Client: My target is a TusA family sulfurtransferase from Chlorobium, possibly one domain of it, and my binder is a nanobody, numbered sequentially rather than by an antibody scheme.

Target: MKTLRRLFLANHDIAYTLDVQGISCPANAVRVKAAVGELKDGELLEVLVDEGEAVLRVARTLKDSGYRIVKVEPREQGLSVIVSKK

Starting binder: QVQLQESGGGLVQAGGSLRLSCAASERTLSYYNMGWFRQAPGREREFLAQISRTGGSTYYAESVKDRTTISRDNAKNTVYLEMNNLNADDTGIYFCAAGELVRYGKAEGYDYWGQGTQVTVSS

The two are predicted to dock like this:
């Protein structure tokens, strides 16, 4: 059942998706910060973001704002970053 | 403002397949997450599939995920829905929708909607 729970968590409990691939810093981080502000307790946000400076900037913004990175997975291009409230 | 137009609907035999297209005439769809929904007579609008602005993420309703594919071609400013193995329960009006921040599996966040295209599945 672990695989089934993980699938539901990745797809079922995600409230919003935000695709900031191809968007440069700091605009990508500004968009991420706005989106996490819409999260309610128990909700997750999926952020699609480029590797390198972009993901580092987004991660720093999330940490500084008090949000938790639950999971980071590589995608065919870029990364999927799953975010929750503390 | 985004004006969306669906096409590719019509009469389809049970067991057959359908490919719908959704295009915008005035604005690029590459800024938007896109979704497909449908509504059968007397029923509430049902989420089918969504795709992120770059195509990097897709999400499907469980009831159709094994036979449905959403895709997009941003160079052609078009999003597609392919559905196989159709049955009578697939009859309805199919809508595409666009939004900048959308909820998974919900109409919330989709600000722009097409007029819809009728799909009728005969047995």
């Amino acid at each position: 059942m672990k695989t089934l729970r993980r699938l539901f968590l990745a797809n079922h409990d995600i409230a919003y998706t935000l695709d900031v691939q191809g968007i440069s810093c700091p605009a990508n981080a500004v968009r991420v910060k706005a989106a996490v502000g819409e999260l309610k307790d128990g909700e997750l946000l999926e952020v699609l973001v480029d590797e390198g400076e972009a993901v580092l900037r987004v991660a720093r913004t999330l940490k500084d704002s008090g949000y938790r990175i639950v999971k980071v997975e590589p995608r065919e291009q870029g990364l999927s970053v799953i975010v929750s409230k503390k | 403002q985004v004006q969306l137009q669906e096409s590719g609907g019509g009469l389809v035999q049970a067991g057959g397949s359908l490919r719908l297209s959704c295009a915008a005439s005035e604005r690029t769809l590459s800024y938007y997450n896109m979704g497909w929904f449908r509504q059968a007579p007397g029923r509430e609008r049902e989420f089918l599939a969504q795709i992120s602005r770059t195509g990097g993420s897709t999400y499907y309703a469980e009831s159709v995920k094994d036979r449905t594919t959403i895709s997009r071609d941003n160079a052609k400013n078009t999003v597609y829905l392919e559905m196989n193995n159709l049955n009578a329960d697939d009859t309805g009006i199919y809508f595409c929708a666009a939004g900048e921040l959308v909820r998974y599996g919900k109409a919330e966040g989709y600000d722009y909607w097409g007029q819809g295209t009728q799909v009728t599945v005969s047995s």

How does it sit?

Consultant: Nothing here has been made or assayed, so structures and binding effects are all predictions. In the binder's CDR2, S52, R53 and T54 hydrogen-bond to target D19. R53 adds a salt bridge there, and both R53 and T54 reach target Q21. In CDR3, L101, R103 and Y104 lie along the target's I14 to T17 stretch and its neighbors. Each variant is compared with the baseline, the best design so far.

Client: Binder L101 packs against target Y16 and helix residues A35 and E38. Would L101->I hurt the grip?

Consultant: No, predicted binding holds about steady, and we keep leucine. Isoleucine retains Y16 but leaves the helix. Changes elsewhere, including a backbone hydrogen bond from binder G56 to target R75, may compensate.

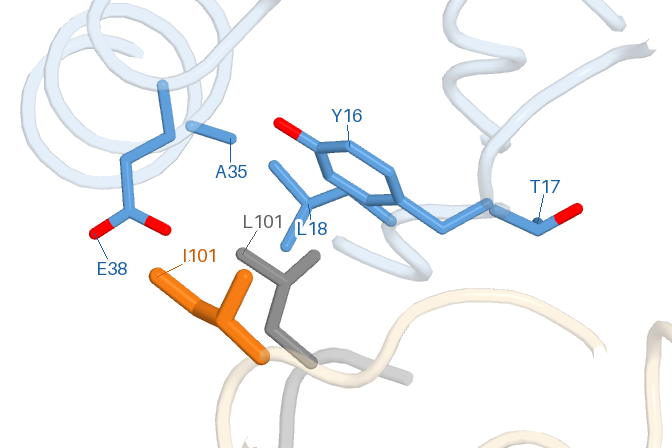
L101->I near target Y16, A35 and E38, with the old side chain gray, the new one orange and target residues blue. These views use one predicted model apiece and draw its polar contacts as dashes; the discussion ignores those that don't recur across predictions.

Client: Consider G55->F in CDR2, where glycine grazes target D19. Does it raise, lower or preserve binding?

Consultant: Lowers it, by prediction, and no reliable pose emerges. The loop may need glycine's flexibility or small size.

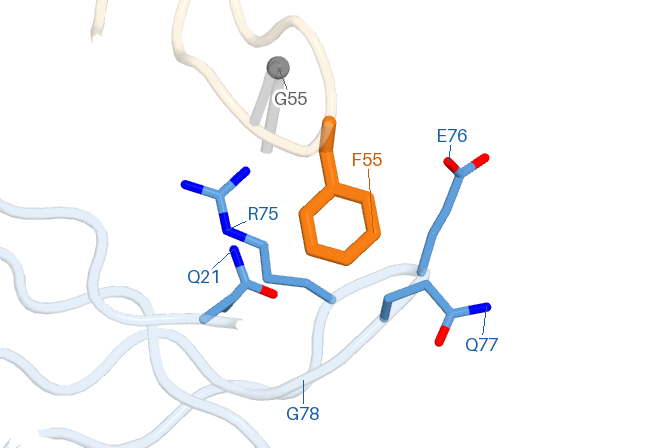
G55->F with target Q21, R75 and Q77.

Client: Binder R103 packs against and hydrogen-bonds to target Y16, and forms a salt bridge with E43. So if I introduce R103->F, does binding go down?

Consultant: Yes, it is predicted to drop, and the placement becomes uncertain. Phenylalanine could pack against tyrosine but cannot supply either polar interaction.

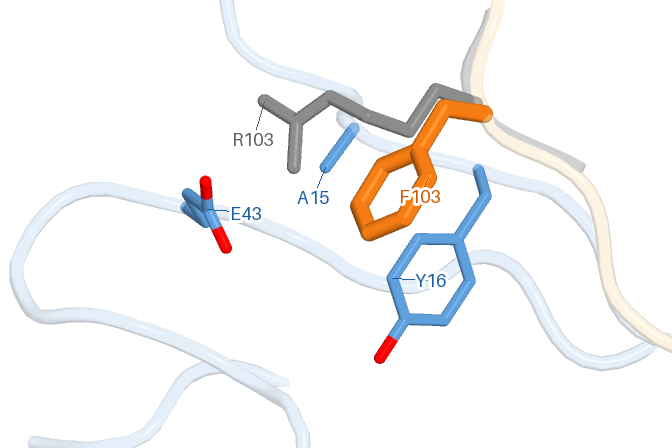
R103->F with target A15, Y16 and E43.

Client: Binder Y104 rests on target I14 and T17, hydrogen-bonds to E46 and pairs backbones with A15. Briefly: Y104->L and binding?

Consultant: Greatly improves it in the prediction, making this the baseline. Leucine keeps I14 and the A15 pairing while giving up T17 and E46, and binder G56 gains a backbone bond to target R75. A more compact hydrophobic group probably seats better, even though binder R53 now lies near the like-charged target R31.

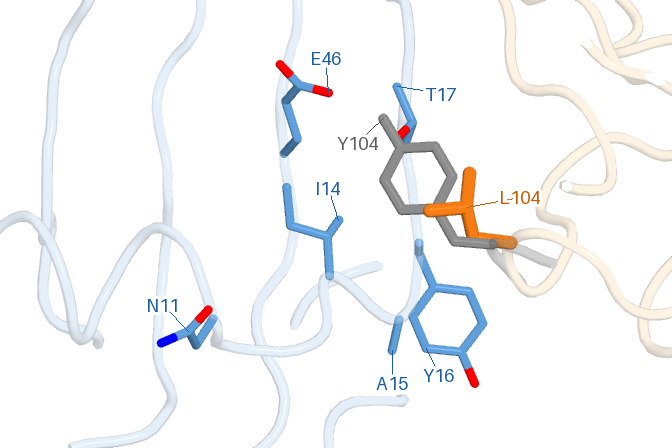
Y104->L with target I14, A15, T17 and E46.

Client: Binder V102 only brushes target A15, Y16 and T17. Would V102->H weaken the hold?

Consultant: Yes, it is expected to weaken it sharply. Histidine touches them just as lightly, while binder L101 loses target E38. The ring may unsettle CDR3.

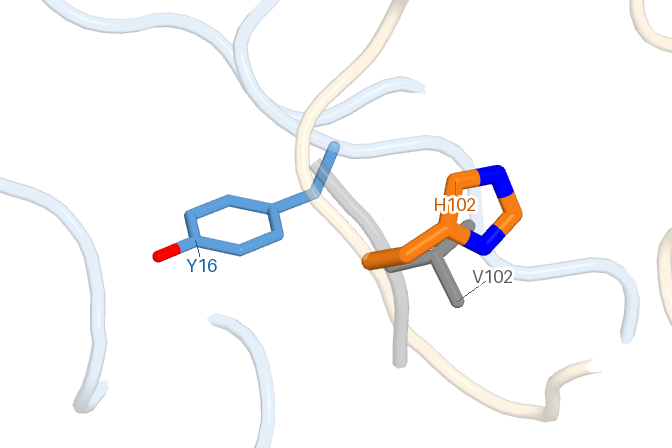
V102->H beside target Y16.

Client: Consider Y31->W/L101->T. Binder Y31, in CDR1, skims target R31, and L101 bridges target Y16 and the helix. Which way does binding go?

Consultant: Far down, computationally, with no dependable pose. Threonine may be too short and polar for that patch, but the tryptophan could also be responsible.

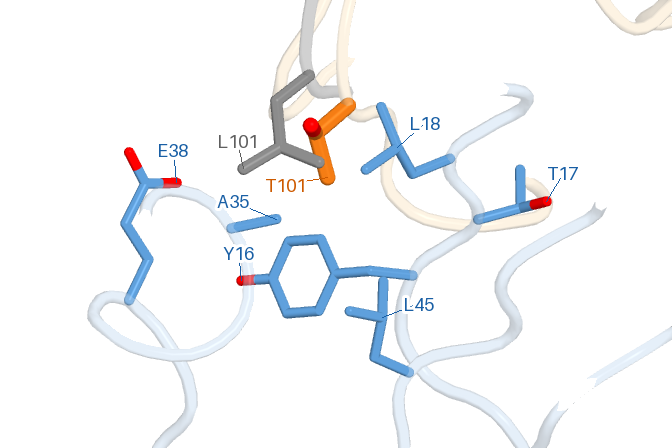
L101->T with target Y16, A35 and E38.

Client: Binder R53 engages target D19, Q21 and I23, and R103 holds target Y16 and E43. They also sit near positive charges, target R31 and K40 respectively. If I introduce R53->S/R103->Q, does binding fall?

Consultant: Yes, predicted binding falls steeply, and the pose is unresolved. Losing the salt bridges to D19 and E43 plausibly outweighs any relief from repulsion, though the mutations' shares can't be separated.

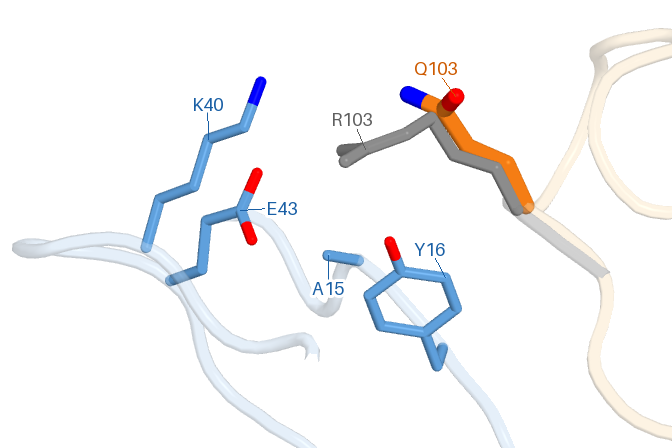
R103->Q laid onto the earlier design's pose, with target Y16, K40 and E43.

Client: G109, in CDR3, has no lasting target contact. Briefly: G109->S?

Consultant: It impairs modelled binding. Serine makes no steady contact either, but the binder shifts. Its Y59 gains hydrogen bonds to target T17 and E46, while the G56 bond to target R75 and L101 packing on target E38 disappear. Glycine may help shape the loop.

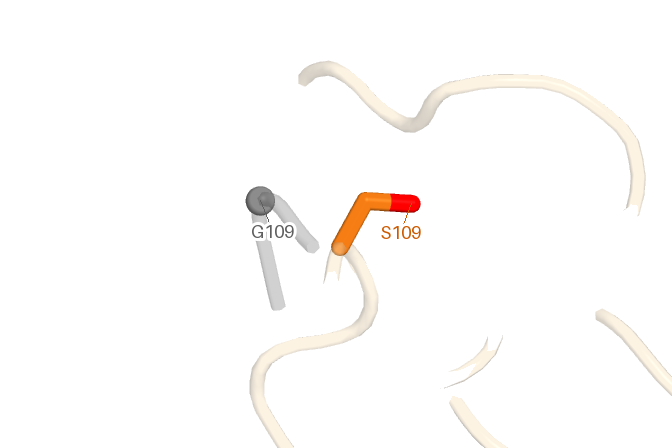
G109->S, with no target residue close enough to draw.

Client: Would R53->Y alone, replacing the arginine on target D19, Q21 and I23, hurt the grip?

Consultant: Yes, severely, according to the prediction, which finds no convincing pose. Tyrosine lacks the charge to pair with D19 and probably cannot reproduce arginine's bonds to the target backbone.

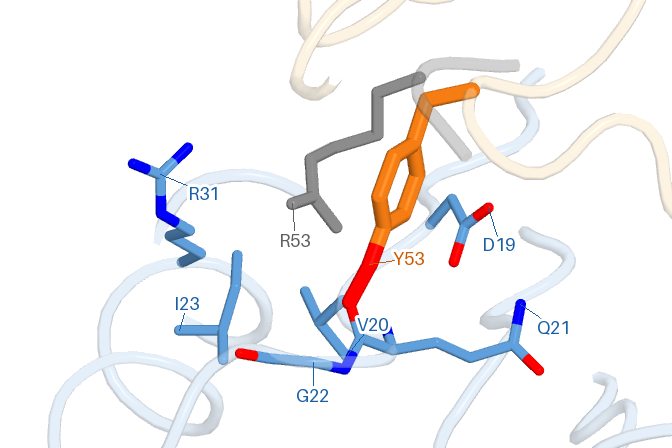
R53->Y with target D19, Q21, I23 and R31.

Client: Consider S52->T/L104->Y. Binder S52 bonds to target D19, and L104 meets target I14 and A15. Is binding raised, lowered or preserved?

Consultant: Lowered a great deal, by prediction. Threonine keeps the D19 contacts, while tyrosine keeps A15 but trades I14 for T17. Tyrosine already fared much worse than leucine here, so it could explain the loss. Threonine's own effect is unknown.

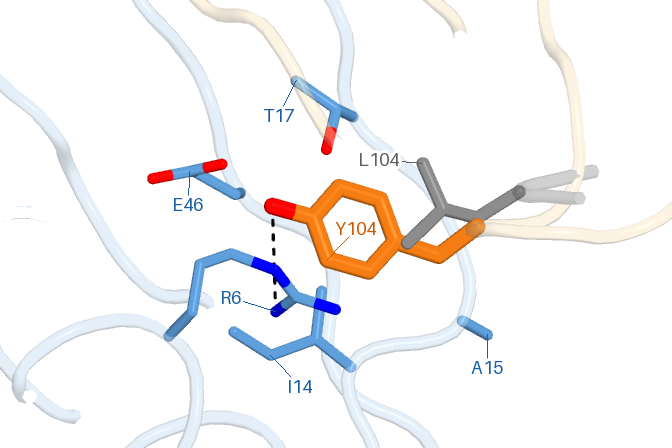
L104->Y with target I14, A15 and T17.

Client: Binder Y31 grazes target R31, and S57, in CDR2, lightly touches target T17, E46, L48 and R75. If I introduce Y31->H/S57->D, does binding go down?

Consultant: Yes, a large drop is predicted. The pose moves and histidine finds no steady partner. Aspartate packs on L48 and forms salt bridges with target R6 and R75, but sits near the negative E46. That repulsion may contribute, though neither mutation is isolated.

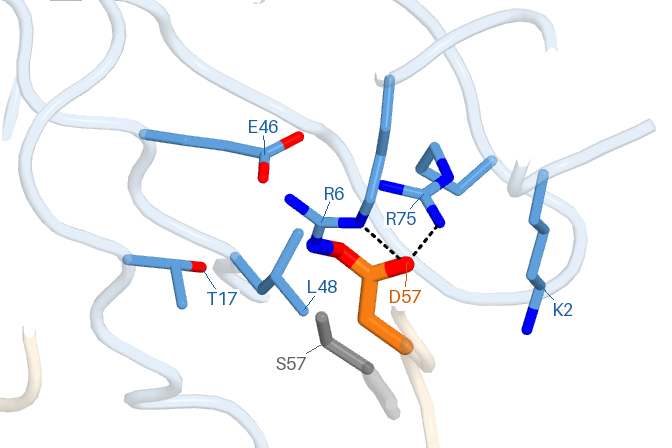
S57->D with target R6, E46, L48 and R75.

Client: Back to binder V102, lightly touching target A15 to T17. Briefly: V102->S?

Consultant: It impairs predicted binding. Serine pairs backbones with target T17, but the binder shifts and G56 loses target R75. Together with histidine's result, this suggests valine helps hold CDR3 in position.

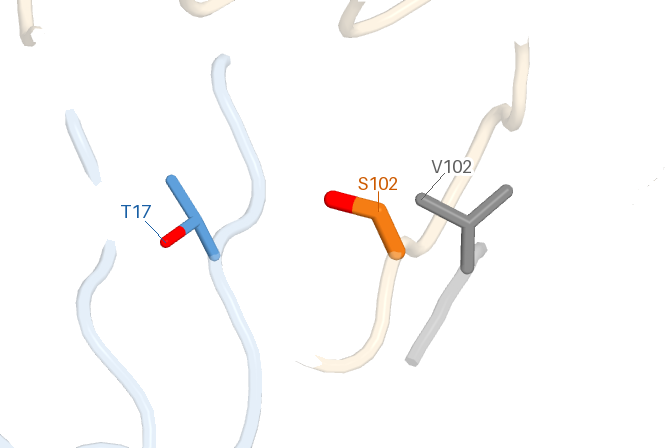
V102->S beside target T17.

Client: Would R103->I, replacing the binder's link to target Y16 and E43, loosen the hold?

Consultant: Yes, heavily, in the model, and no trustworthy pose remains. As with phenylalanine, a hydrophobic group seems no substitute for arginine's charge and hydrogen bonding.

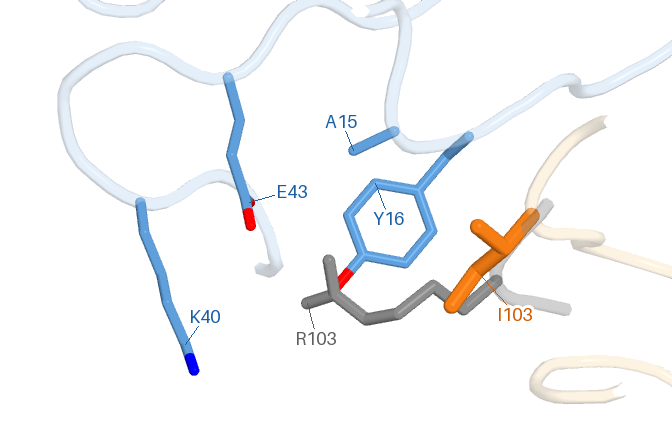
R103->I with target Y16, K40 and E43.

Client: Consider S57->E alone, where serine skims target T17, E46, L48 and R75. What happens to binding?

Consultant: It is predicted to fall sharply. Glutamate packs on L48 and forms a salt bridge with R75 but, like aspartate, approaches E46. Crowding acids together probably costs more than the bridge returns.

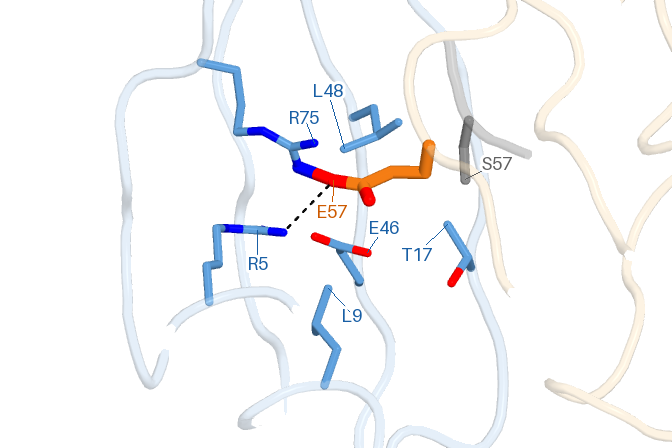
S57->E with target E46, L48 and R75.

Client: Binder L104 packs on target I14 and pairs with A15. So with L104->A, does binding drop?

Consultant: Yes, the computed drop is large. The backbone pairing survives, but the I14 packing goes. Alanine looks too small here, where tyrosine looked too bulky.

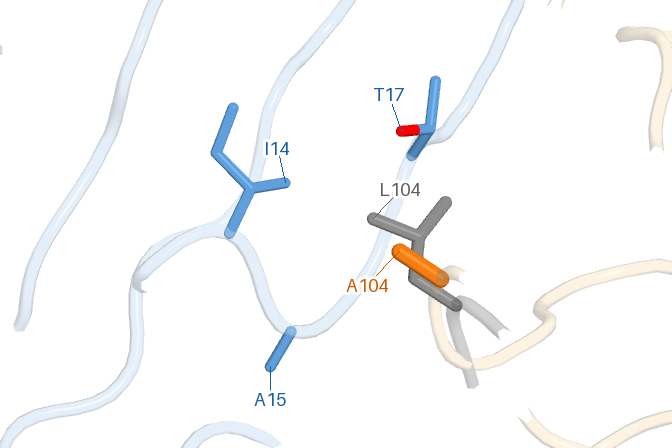
L104->A with target I14, A15 and T17.

Client: G56, in CDR2, bonds through its backbone to target R75. Briefly: G56->A?

Consultant: It improves predicted binding and becomes the baseline. The R75 bond stays and nothing new appears, so contacts don't explain the gain. Alanine may steady the loop, since it has fewer backbone conformations than glycine.

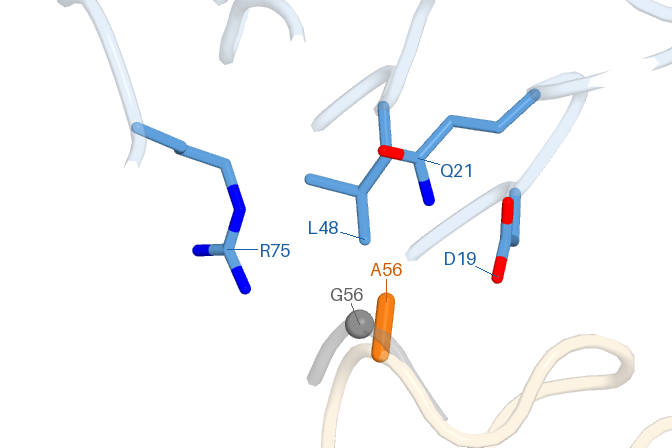
G56->A with target D19, Q21, L48 and R75.

Client: Next door, binder G55 just brushes target D19. Would G55->E hurt?

Consultant: Yes, binding is expected to weaken, although the contact stays just as slight. Since phenylalanine also lost ground, a backbone preference for glycine seems likelier than charge alone.

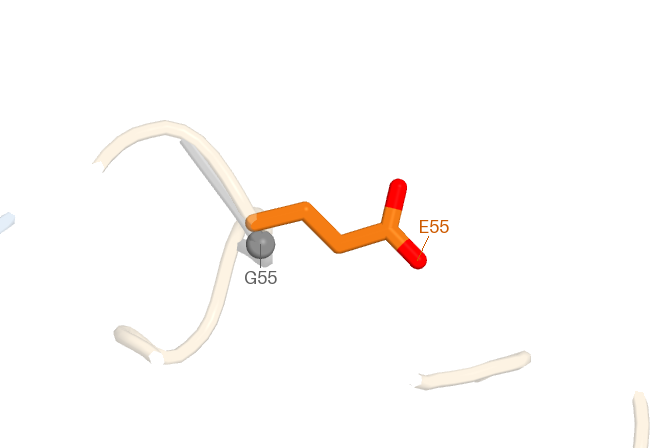
G55->E, with no target residue near enough to show.

Client: Consider Y31->L, at the binder's glancing contact with target R31. Does it raise, lower or preserve binding?

Consultant: Roughly preserves it, by prediction, so tyrosine stays. Leucine makes no steady contact, suggesting that this touch contributes little.

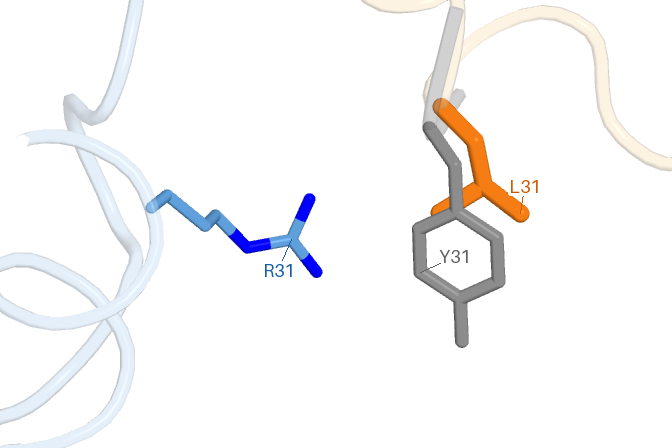
Y31->L beside target R31.

Client: Neither Y59 in CDR2 nor Y110 in CDR3 steadily contacts the target. If I introduce Y59->K/Y110->F, does binding go down?

Consultant: No, it is predicted to go up, and both join the baseline. Neither new residue makes a steady contact, but binder L104 now also packs on target A15 and Y16. The effect looks indirect, and neither mutation can be credited alone.

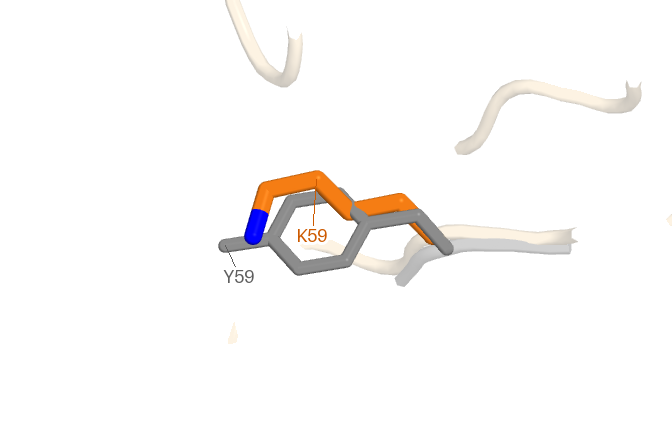
Y59->K, with no target residue within drawing range.

Client: Which design comes out best?

Consultant: The one carrying G56->A/Y59->K/Y104->L/Y110->F. It has a confidently modelled interface and is predicted to bind far better than the start.

Final binder: QVQLQESGGGLVQAGGSLRLSCAASERTLSYYNMGWFRQAPGREREFLAQISRTGASTKYAESVKDRTTISRDNAKNTVYLEMNNLNADDTGIYFCAAGELVRLGKAEGFDYWGQGTQVTVSS

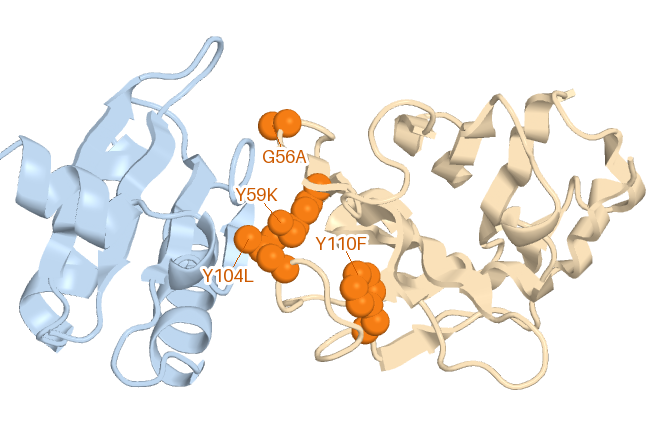
The final complex, with the target pale blue, the binder pale orange and side chains that differ from the start as orange spheres.

Client: So what does this target want from a binder?

Consultant: The predictions favor two anchoring regions. In CDR2, the small hydroxyl side chains of S52 and T54 surround target D19. R53 bonds to the backbone of D19 and Q21 and packs on I23, although its salt bridge is absent from the final model. Glycine is preferred at binder position 55, and alanine at 56, whose backbone meets target R75.

In CDR3, they favor a hydrophobic leucine or isoleucine at 101 against target Y16, valine at 102, arginine at 103 for target Y16 and E43, and a medium-sized aliphatic leucine at 104 against target I14 to Y16. Binder K59 and F110 are supported only as a pair.

They argue against replacing R53 or R103, placing an acid at 57 beside target E46, using tyrosine or alanine at 104, and disturbing G55, V102 or G109, which seem to matter despite little direct contact.